Edits to a minibinder against a pyridoxamine 5'-phosphate oxidase-like protein

A leucine on a strand near the target's N-terminus lay where both a strand and a helix of the starting design met its surface. The target was a pyridoxamine 5'-phosphate oxidase-like protein from Pseudonocardiales, and the design a 78-residue minibinder. All structures and effects described here came from computation, and none was measured in an experiment.

Target sequence: MTAAADGAAVVELVELDEAECLRLLAGHEIGRVVFTEAALPAAQPVTYLLDEEEIVFRTAGGSKLAVATRNAVVAFQVDRIDPDTRTGWTVLGVGQAYEVVVPERLADLAERIPAPWAHQSTAHTIAIPLQRLSGRRLLVVPSRDG

Starting design: SNRIVIRVSMSRDGGNKTFTLRASDPDDPDVQRLRRQVQEAFEAFKAEVAASGGEGLDEIFEAFVRRIAALVFPLLLS

Predicted complex (target, then binder):
Amino acid sequence: MTAAADGAAVVELVELDEAECLRLLAGHEIGRVVFTEAALPAAQPVTYLLDEEEIVFRTAGGSKLAVATRNAVVAFQVDRIDPDTRTGWTVLGVGQAYEVVVPERLADLAERIPAPWAHQSTAHTIAIPLQRLSGRRLLVVPSRDG
Amino acid sequence: SNRIVIRVSMSRDGGNKTFTLRASDPDDPDVQRLRRQVQEAFEAFKAEVAASGGEGLDEIFEAFVRRIAALVFPLLLS
């Protein structure tokens, strides 16, 4: 702003488009799967990667998460919120999760998913297609960032 | 889509203070409530500037901006 506006700021809450949501998901590696277990809501943090516009993660064999994500509609959420500045963003994806079983894809993903498992032979690889994708961001910026 | 933009400014001497609030859905009850809250915060900010005698204006303005962010913040989380 001018000298008359030496103190200038913009506080903006905006809905993110799909491209920005995907970019944020690709830039992070920990999120939360939100699912239904025994007719109740549940959430579990997972290490993930974004592959072919799907969220991919691994879970232990026999886990409640592996069972709950067999062909079920689930949500996936990532956020970075700074409680000191009261700013940040959140991204929410929704889709019908499925188990990845194609050997060539599993081999590629195993090289790219960094989290080790205690017993690899019992792990399941789960994909969540991002059939619905939305996000919001709250920014505090100088006025020129319009 | 729900978009809210609040622009605030103050001249160096504290004499010219403004805010604007624009929203993609201005009839949303959350937006209507936010407008009232921002207006109240703006009146308090003006009173603080007047009481300051022109001192500490940067800090007063920064606190006002943080207060605006705090008023909008629940909408990020909802």
């Amino acid at each position: 702003m001018t000298a008359a506006a030496d103190g200038a700021a913009v506080v903006e809450l905006v809905e993110l488009d799909e491209a920005e949501c995907l970019r944020l998901l690709a830039g992070h590696e920990i999120g939360r799967v939100v699912f239904t277990e025994a007719a109740l809501p549940a959430a579990q943090p997972v290490t993930y990667l974004l592959d072919e516009e799907e969220i991919v993660f691994r879970t232990a064999g026999g886990s409640k998460l592996a069972v709950a994500t067999r062909n079920a509609v689930v949500a996936f959420q990532v956020d970075r919120i700074d409680p000191d500045t009261r700013t940040g963003w959140t991204v929410l994806g929704v889709g019908q999760a499925y188990e990845v079983v194609v050997p060539e894809r599993l081999a590629d993903l195993a090289e790219r998913i960094p989290a080790p498992w205690a017993h690899q032979s019992t792990a399941h690889t789960i994909a969540i297609p991002l059939q619905r994708l939305s996000g919001r961001r709250l920014l505090v910026v100088p006025s020129r960032d319009g | 889509s729900n978009r809210i933009v609040i622009r605030v400014s103050m001249s160096r001497d504290g004499g010219n203070k403004t805010f604007t609030l624009r929203a993609s859905d201005p009839d949303d009850p959350d937006v209507q409530r936010l407008r009232r809250q921002v207006q109240e915060a703006f009146e308090a900010f003006k009173a603080e500037v007047a009481a300051s005698g022109g001192e500490g204006l940067d800090e007063i303005f920064e606190a006002f901006v943080r207060r605006i962010a705090a008023l909008v913040f629940p909408l990020l989380l909802s």

The binder's first strand paired backbone to backbone with target Gly7, Ala9, Val11 and Leu13. Its second helix covered the same stretch and reached target Ile81, Arg86, Gly88 and Arg136 through Leu138. Each step was made on the working design, the best so far, and only improvements were carried forward.

The first step, p.Asn16Glu, changed a binder loop residue with no steady target contact. Predicted binding was far weaker, and no reliable complex emerged. The contacts did not explain this.

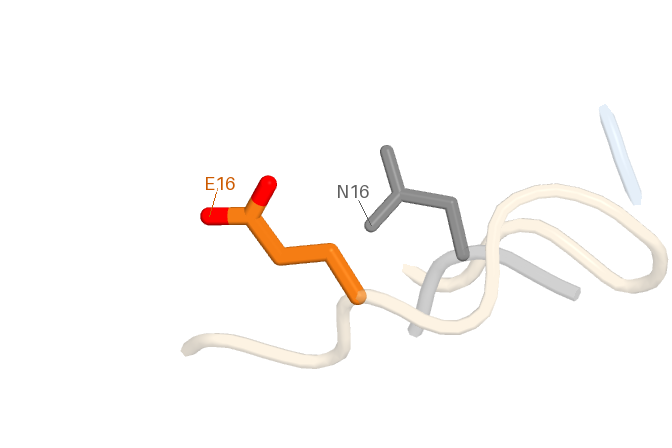
The p.Asn16Glu edit, with the old side chain gray and the new one orange; target residues, blue in close-ups, are too distant to appear here. Throughout, dashed lines are the polar contacts of just the one model drawn; the text follows the consensus of the predictions, so the two can differ.

Next, p.Val8Ala shortened a strand residue that paired with and rested against target Ala9. Predicted affinity was much lower, and the binder could not be placed with confidence. Alanine can form the same backbone hydrogen bonds, so valine's bulk or its preference for strands probably mattered.

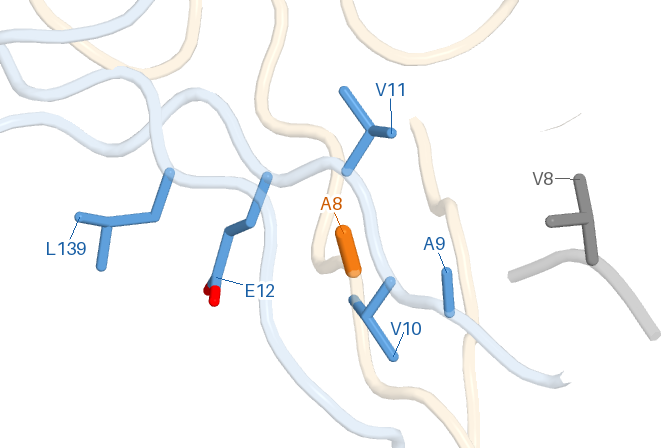
The p.Val8Ala edit, laid onto the earlier pose beside target Ala9, Val10 and Val11.

Step three combined p.Arg3Asn and p.Ser11Thr. Binder Arg3 had formed a salt bridge with target Glu12 and touched Val14, while Ser11 had no lasting partner. The pair was computed to be highly unfavorable, leaving the binding mode uncertain. Losing the charge pair was a plausible cause, but neither edit was tested alone.

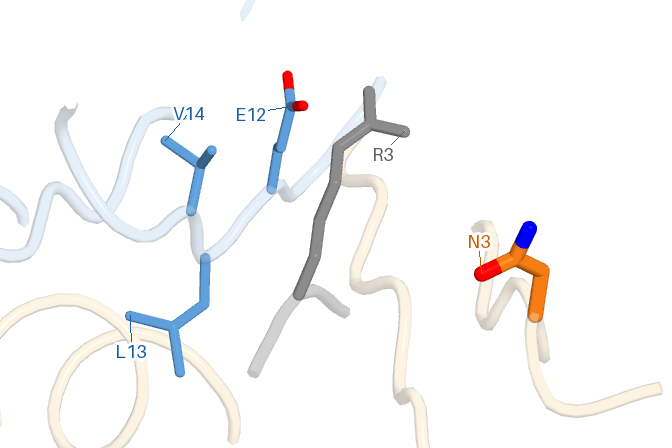
The p.Arg3Asn edit, overlaid on the earlier pose near target Glu12, Leu13 and Val14.

In step four, p.Ser11Arg changed the same loop serine, and p.Leu75Ala trimmed a helix residue that touched target Leu13 and hydrogen-bonded through its backbone to Arg136. The predicted effect was strongly negative, with no dependable pose. Reduced hydrophobic cover, the added charge, or both could have been responsible.

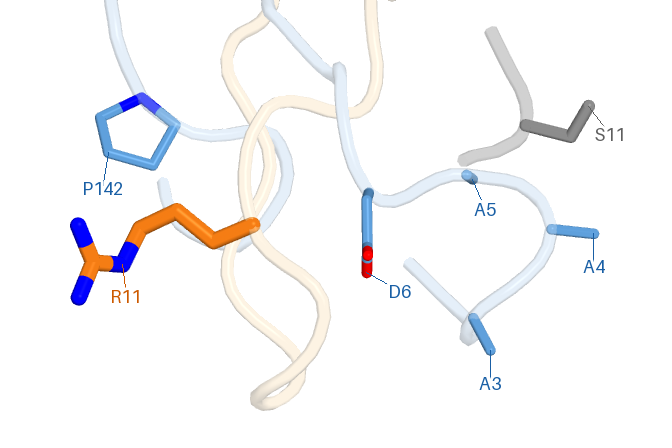
The p.Ser11Arg edit, set on the earlier pose near target Ala3 through Asp6 and Pro142.

The edit p.Val5Ala altered a strand residue lying against target Glu12. This variant was expected to be a much weaker binder, and its placement was unresolved. As at binder position 8, a beta-branched side chain may have helped keep the strand extended for pairing.

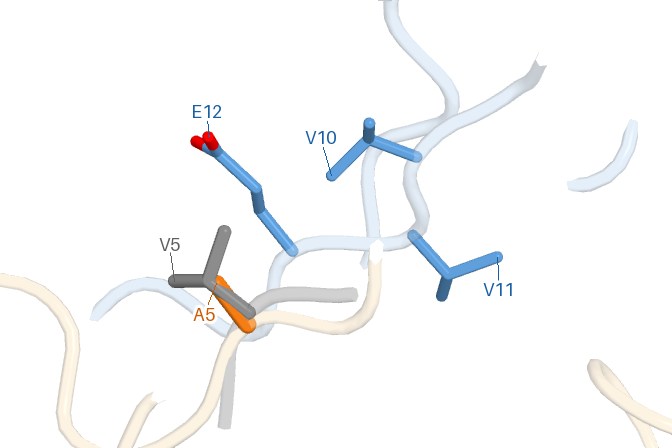
The p.Val5Ala edit with target Val10, Val11 and Glu12.

Step six put p.Val65Met and p.Phe73Pro into the helix. Binder Val65 had contacted target Ala9, and Phe73 had lain against target Ile81, Arg86 and Leu138. Predicted affinity was far lower, without a credible complex. Proline removes the aromatic surface and tends to break helices, though the longer methionine might also have interfered.

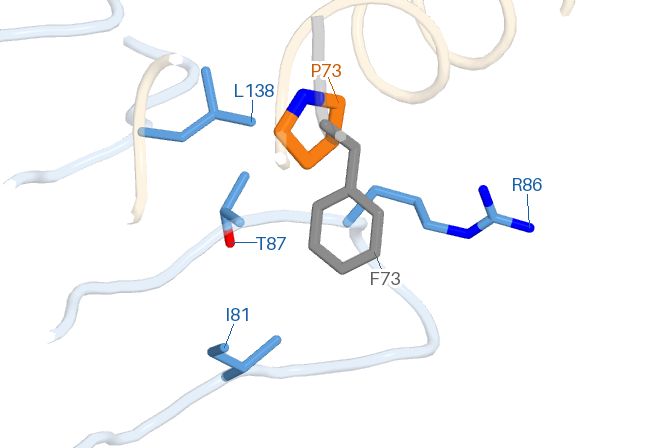
The p.Phe73Pro edit, superimposed on the earlier pose by target Ile81, Arg86, Thr87 and Leu138.

Then p.Arg12His replaced a loop arginine that only grazed target Ala4 and Asp6. Predicted binding was stronger, and His12 entered the working design. The histidine merely brushed target Ala5, but the binder shifted: its Ser1 gained a backbone hydrogen bond to target Asp17, and its Asn2 met target Val14 and Leu16. Binder Arg3 lost its salt bridge, and Ile4 its pairing with target Leu13. The histidine's own contact seemed too slight to explain the gain.

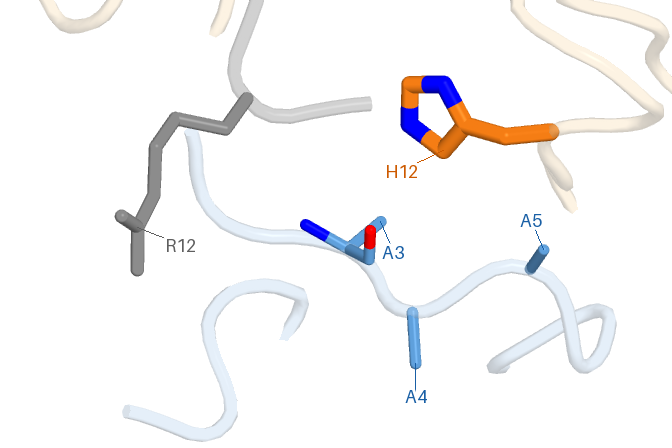
The p.Arg12His edit near target Ala3, Ala4 and Ala5, with the old binder laid onto the new pose.

In step eight, p.Asp58Glu lengthened a helix residue in marginal contact with target Met1 and Thr2. Predicted affinity was about the same, so Asp58 stayed. The glutamate found no steady partner, and the pose shifted back, restoring the earlier contacts of binder Arg3 and Ile4 at the expense of those of Ser1 and Asn2. The two arrangements may have been nearly equivalent.

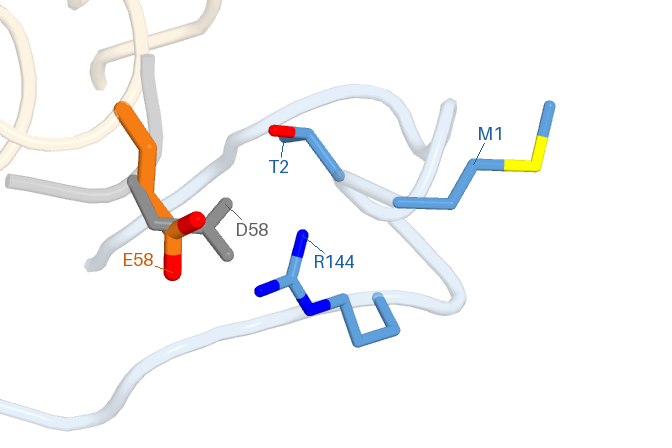
The p.Asp58Glu edit with target Met1, Thr2 and Arg144.

The edit p.Ala69Trp enlarged a helix residue that lightly touched target Val11, Thr85, Arg86 and Leu138. It was computed to be very unfavorable, and no trustworthy pose resulted. The indole ring was probably too large for the gap between helix and target.

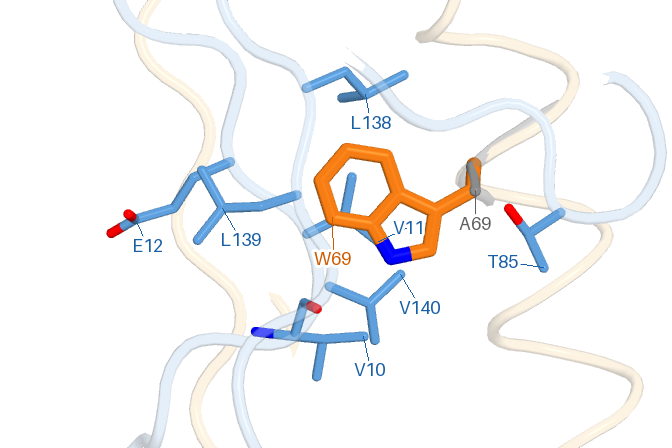
The p.Ala69Trp edit, laid onto the earlier pose among target Val11, Thr85, Leu138 and Val140.

Step ten, p.Ile6Gln, changed a strand residue that, in the working design's shifted pose, paired with and leaned on target Leu13. Much weaker binding was predicted, with no well-defined complex. A flexible, polar glutamine likely suited both the strand and the neighboring leucine less well than isoleucine.

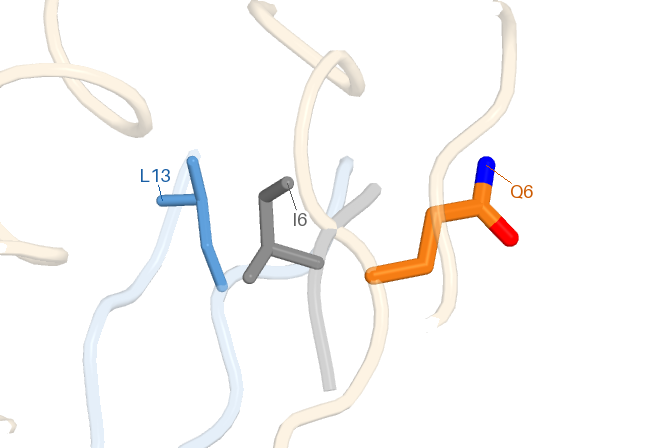
The p.Ile6Gln edit, overlaid on the earlier pose beside target Leu13.

With p.Ala69Arg, the helix alanine skirting target Val11, Thr85, Arg86 and Leu138 was replaced again. The predicted effect was negative. Arginine lay against target Val11 and Val140 and hydrogen-bonded to the Thr85 backbone, while the pose moved and the binder's first residues switched to target Glu15. Being flexible, it perhaps fitted more easily than tryptophan, but only by displacing the binder.

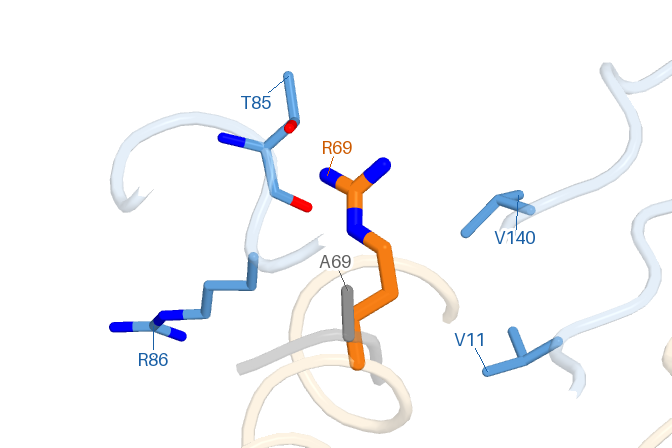
The p.Ala69Arg edit with target Val11, Thr85, Arg86 and Val140.

In step twelve, p.Asn2Met replaced a residue that touched target Val14 and Leu16 and hydrogen-bonded to the Asp17 backbone. Predicted affinity was higher, and Met2 joined His12 in the working design. Methionine rested on target Glu15 and paired with its backbone. The pose shifted, returning binder Arg3 to target Glu12 and Val14, and binder Ile4 was again paired with target Leu13. A pliable, nonpolar side chain may have favored this strand alignment.

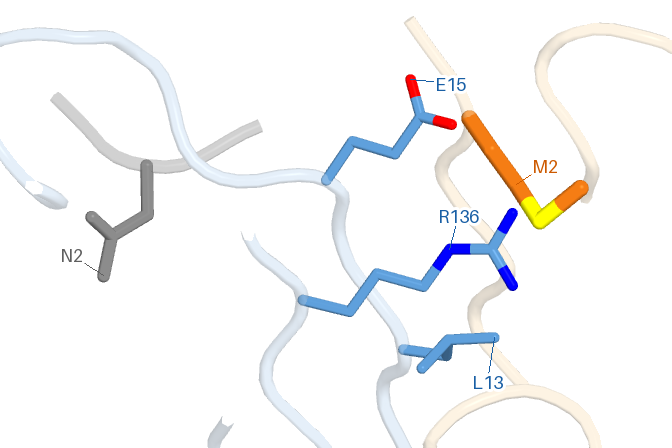
The p.Asn2Met edit near target Leu13, Glu15 and Arg136, with the old binder set on the new pose.

Next came p.Ile4Ser, at the strand residue that both paired with and nestled against target Leu13. The variant was expected to be a weaker binder. Serine hydrogen-bonded to target Glu12, and the pose slid so that binder Met2 left target Glu15 for Leu16 and Glu20. The new polar bond apparently could not replace the hydrophobic contact with the leucine.

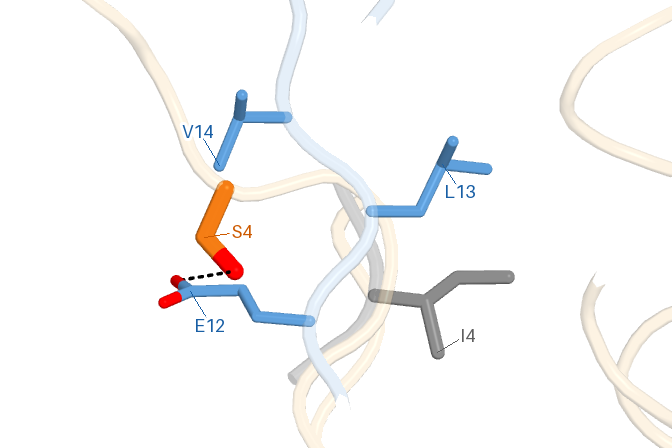
The p.Ile4Ser edit with target Glu12, Leu13 and Val14.

Step fourteen made p.Ile68Trp, where the binder's helix sat against target Val11. Predicted binding was far weaker, and the model settled on no clear arrangement. As at neighboring position 69, tryptophan probably crowded a close fit.

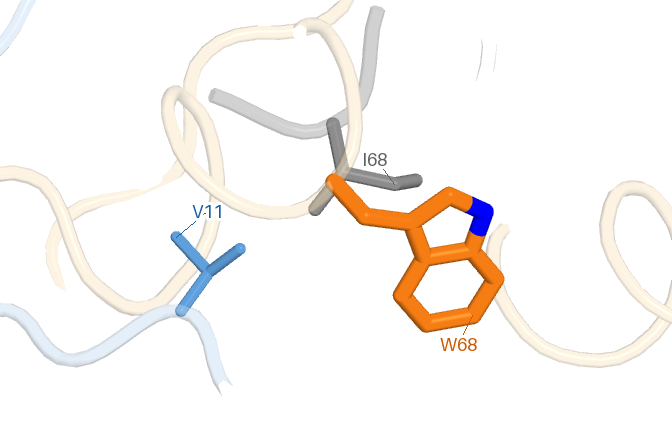
The p.Ile68Trp edit, superimposed on the earlier pose beside target Val11.

The edit p.His12Ser changed the loop histidine, which by then touched target Ala4 and Ala5 and hydrogen-bonded to Asp6. The predicted effect was roughly neutral, and His12 remained. Serine only skimmed target Asp6, suggesting that the histidine's contacts added little and that the earlier gain owed more to removing arginine.

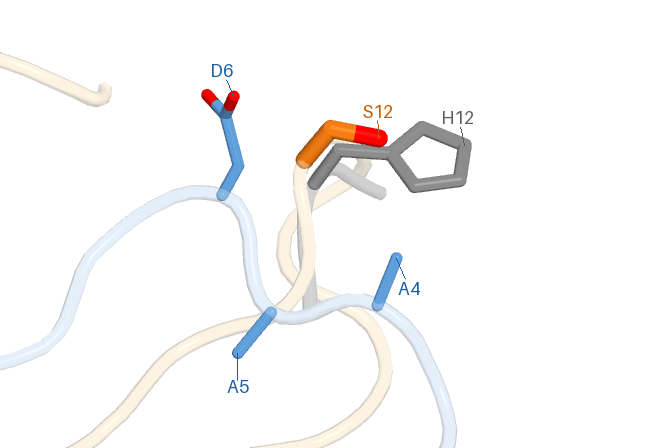
The p.His12Ser edit with target Ala4, Ala5 and Asp6.

In step sixteen, p.Met2Phe replaced the methionine that paired with and lay along target Glu15. This was computed to be strongly unfavorable, and it gave no convincing pose. Hydrophobicity alone seemed insufficient here, perhaps because a rigid ring could not bend to the surface as methionine could.

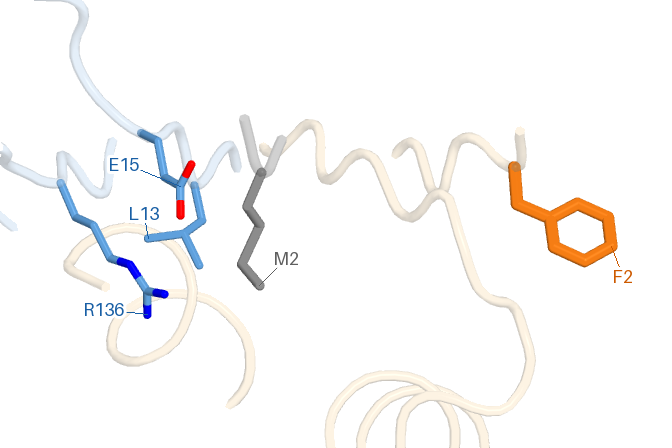
The p.Met2Phe edit, laid onto the earlier pose near target Leu13, Glu15 and Arg136.

Step seventeen joined p.Ala69Thr with p.Leu76Phe. Binder Ala69 had faint contact with target Val11, Thr85, Arg86, Leu138 and Val140, while binder Leu76 sat against target Ile81, Gly88, Trp89 and Arg136 through Leu138. Stronger binding was predicted, and both edits were kept. Thr69 settled against target Arg86 and Val140. Phe76 retained the leucine's partners and added target Leu13, Thr90 and a hydrogen bond from its own backbone to Arg136, although binder Leu75 lost touch with Leu13. The ring may have better filled the space over the target's glycine, and threonine a smaller gap, but their contributions were not separated.

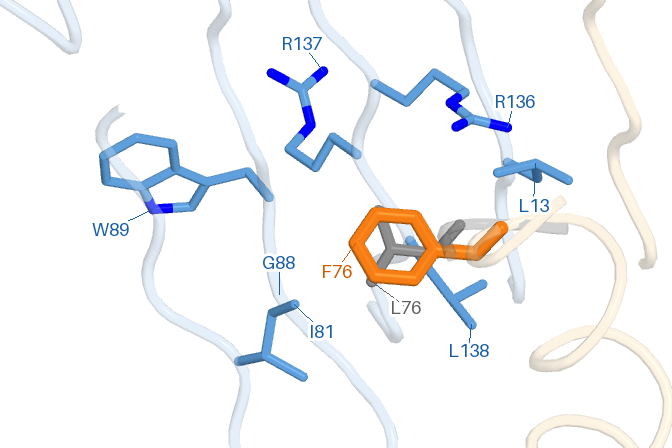
The p.Leu76Phe edit among target Leu13, Ile81, Gly88, Trp89 and Arg136 through Leu138.

The edit p.Phe76Asp then replaced the ring lying across that patch, including target Leu13, Ile81, Gly88 and Leu138. Predicted affinity was far lower, with no reliable placement, so Phe76 stayed. Despite the nearby target arginines, burying a short, charged side chain on this largely nonpolar surface was probably costly.

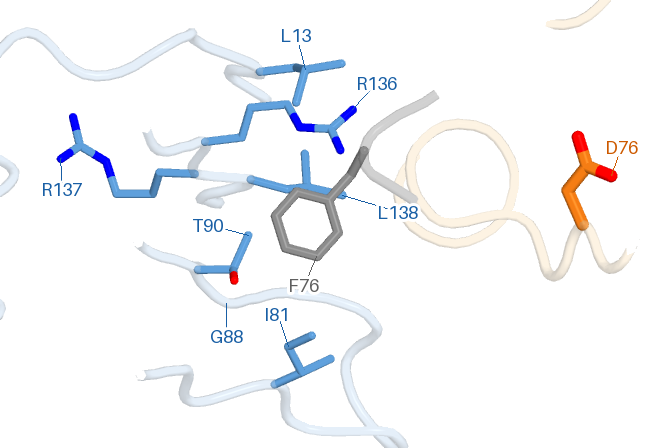
The p.Phe76Asp edit, overlaid on the earlier pose among target Leu13, Ile81, Gly88, Arg136 and Leu138.

The best design overall carried p.Asn2Met, p.Arg12His, p.Ala69Thr and p.Leu76Phe. It was expected to be a much stronger binder than the starting design, and its interface was modelled with confidence.

Final design: SMRIVIRVSMSHDGGNKTFTLRASDPDDPDVQRLRRQVQEAFEAFKAEVAASGGEGLDEIFEAFVRRITALVFPLFLS

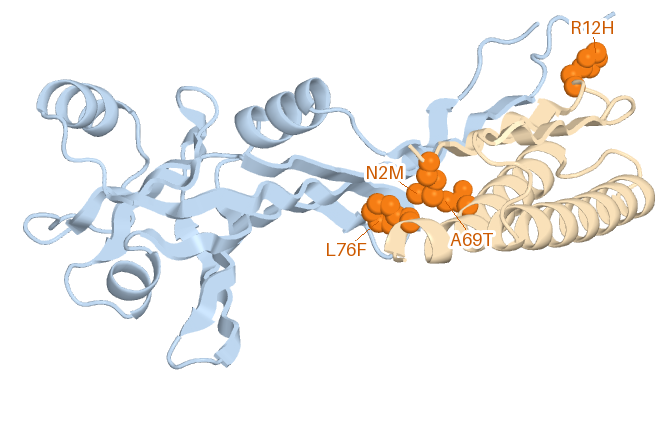
The whole final complex, with the target pale blue, the binder pale orange and the side chains that differ from the start as orange spheres.

Taken together, the predictions favored a binder strand paired along target Gly7 to Glu15, with beta-branched, nonpolar side chains at binder positions 4, 5, 6 and 8 and flexible methionine at 2. On the helix they favored isoleucine at 68, a small residue at 69 and a large hydrophobic one at 76, over the patch around target Leu13, Gly88 and Leu138. Binder Arg3, facing target Glu12, and the nonpolar Val65, Phe73 and Leu75 looked worth keeping, though each was changed only alongside another edit. Position 12 accepted histidine or serine. The predictions disfavored alanine or polar replacements for the strand's valines and isoleucines, phenylalanine at 2, glutamate at 16, tryptophan at 68 or 69, arginine at 69 and aspartate at 76.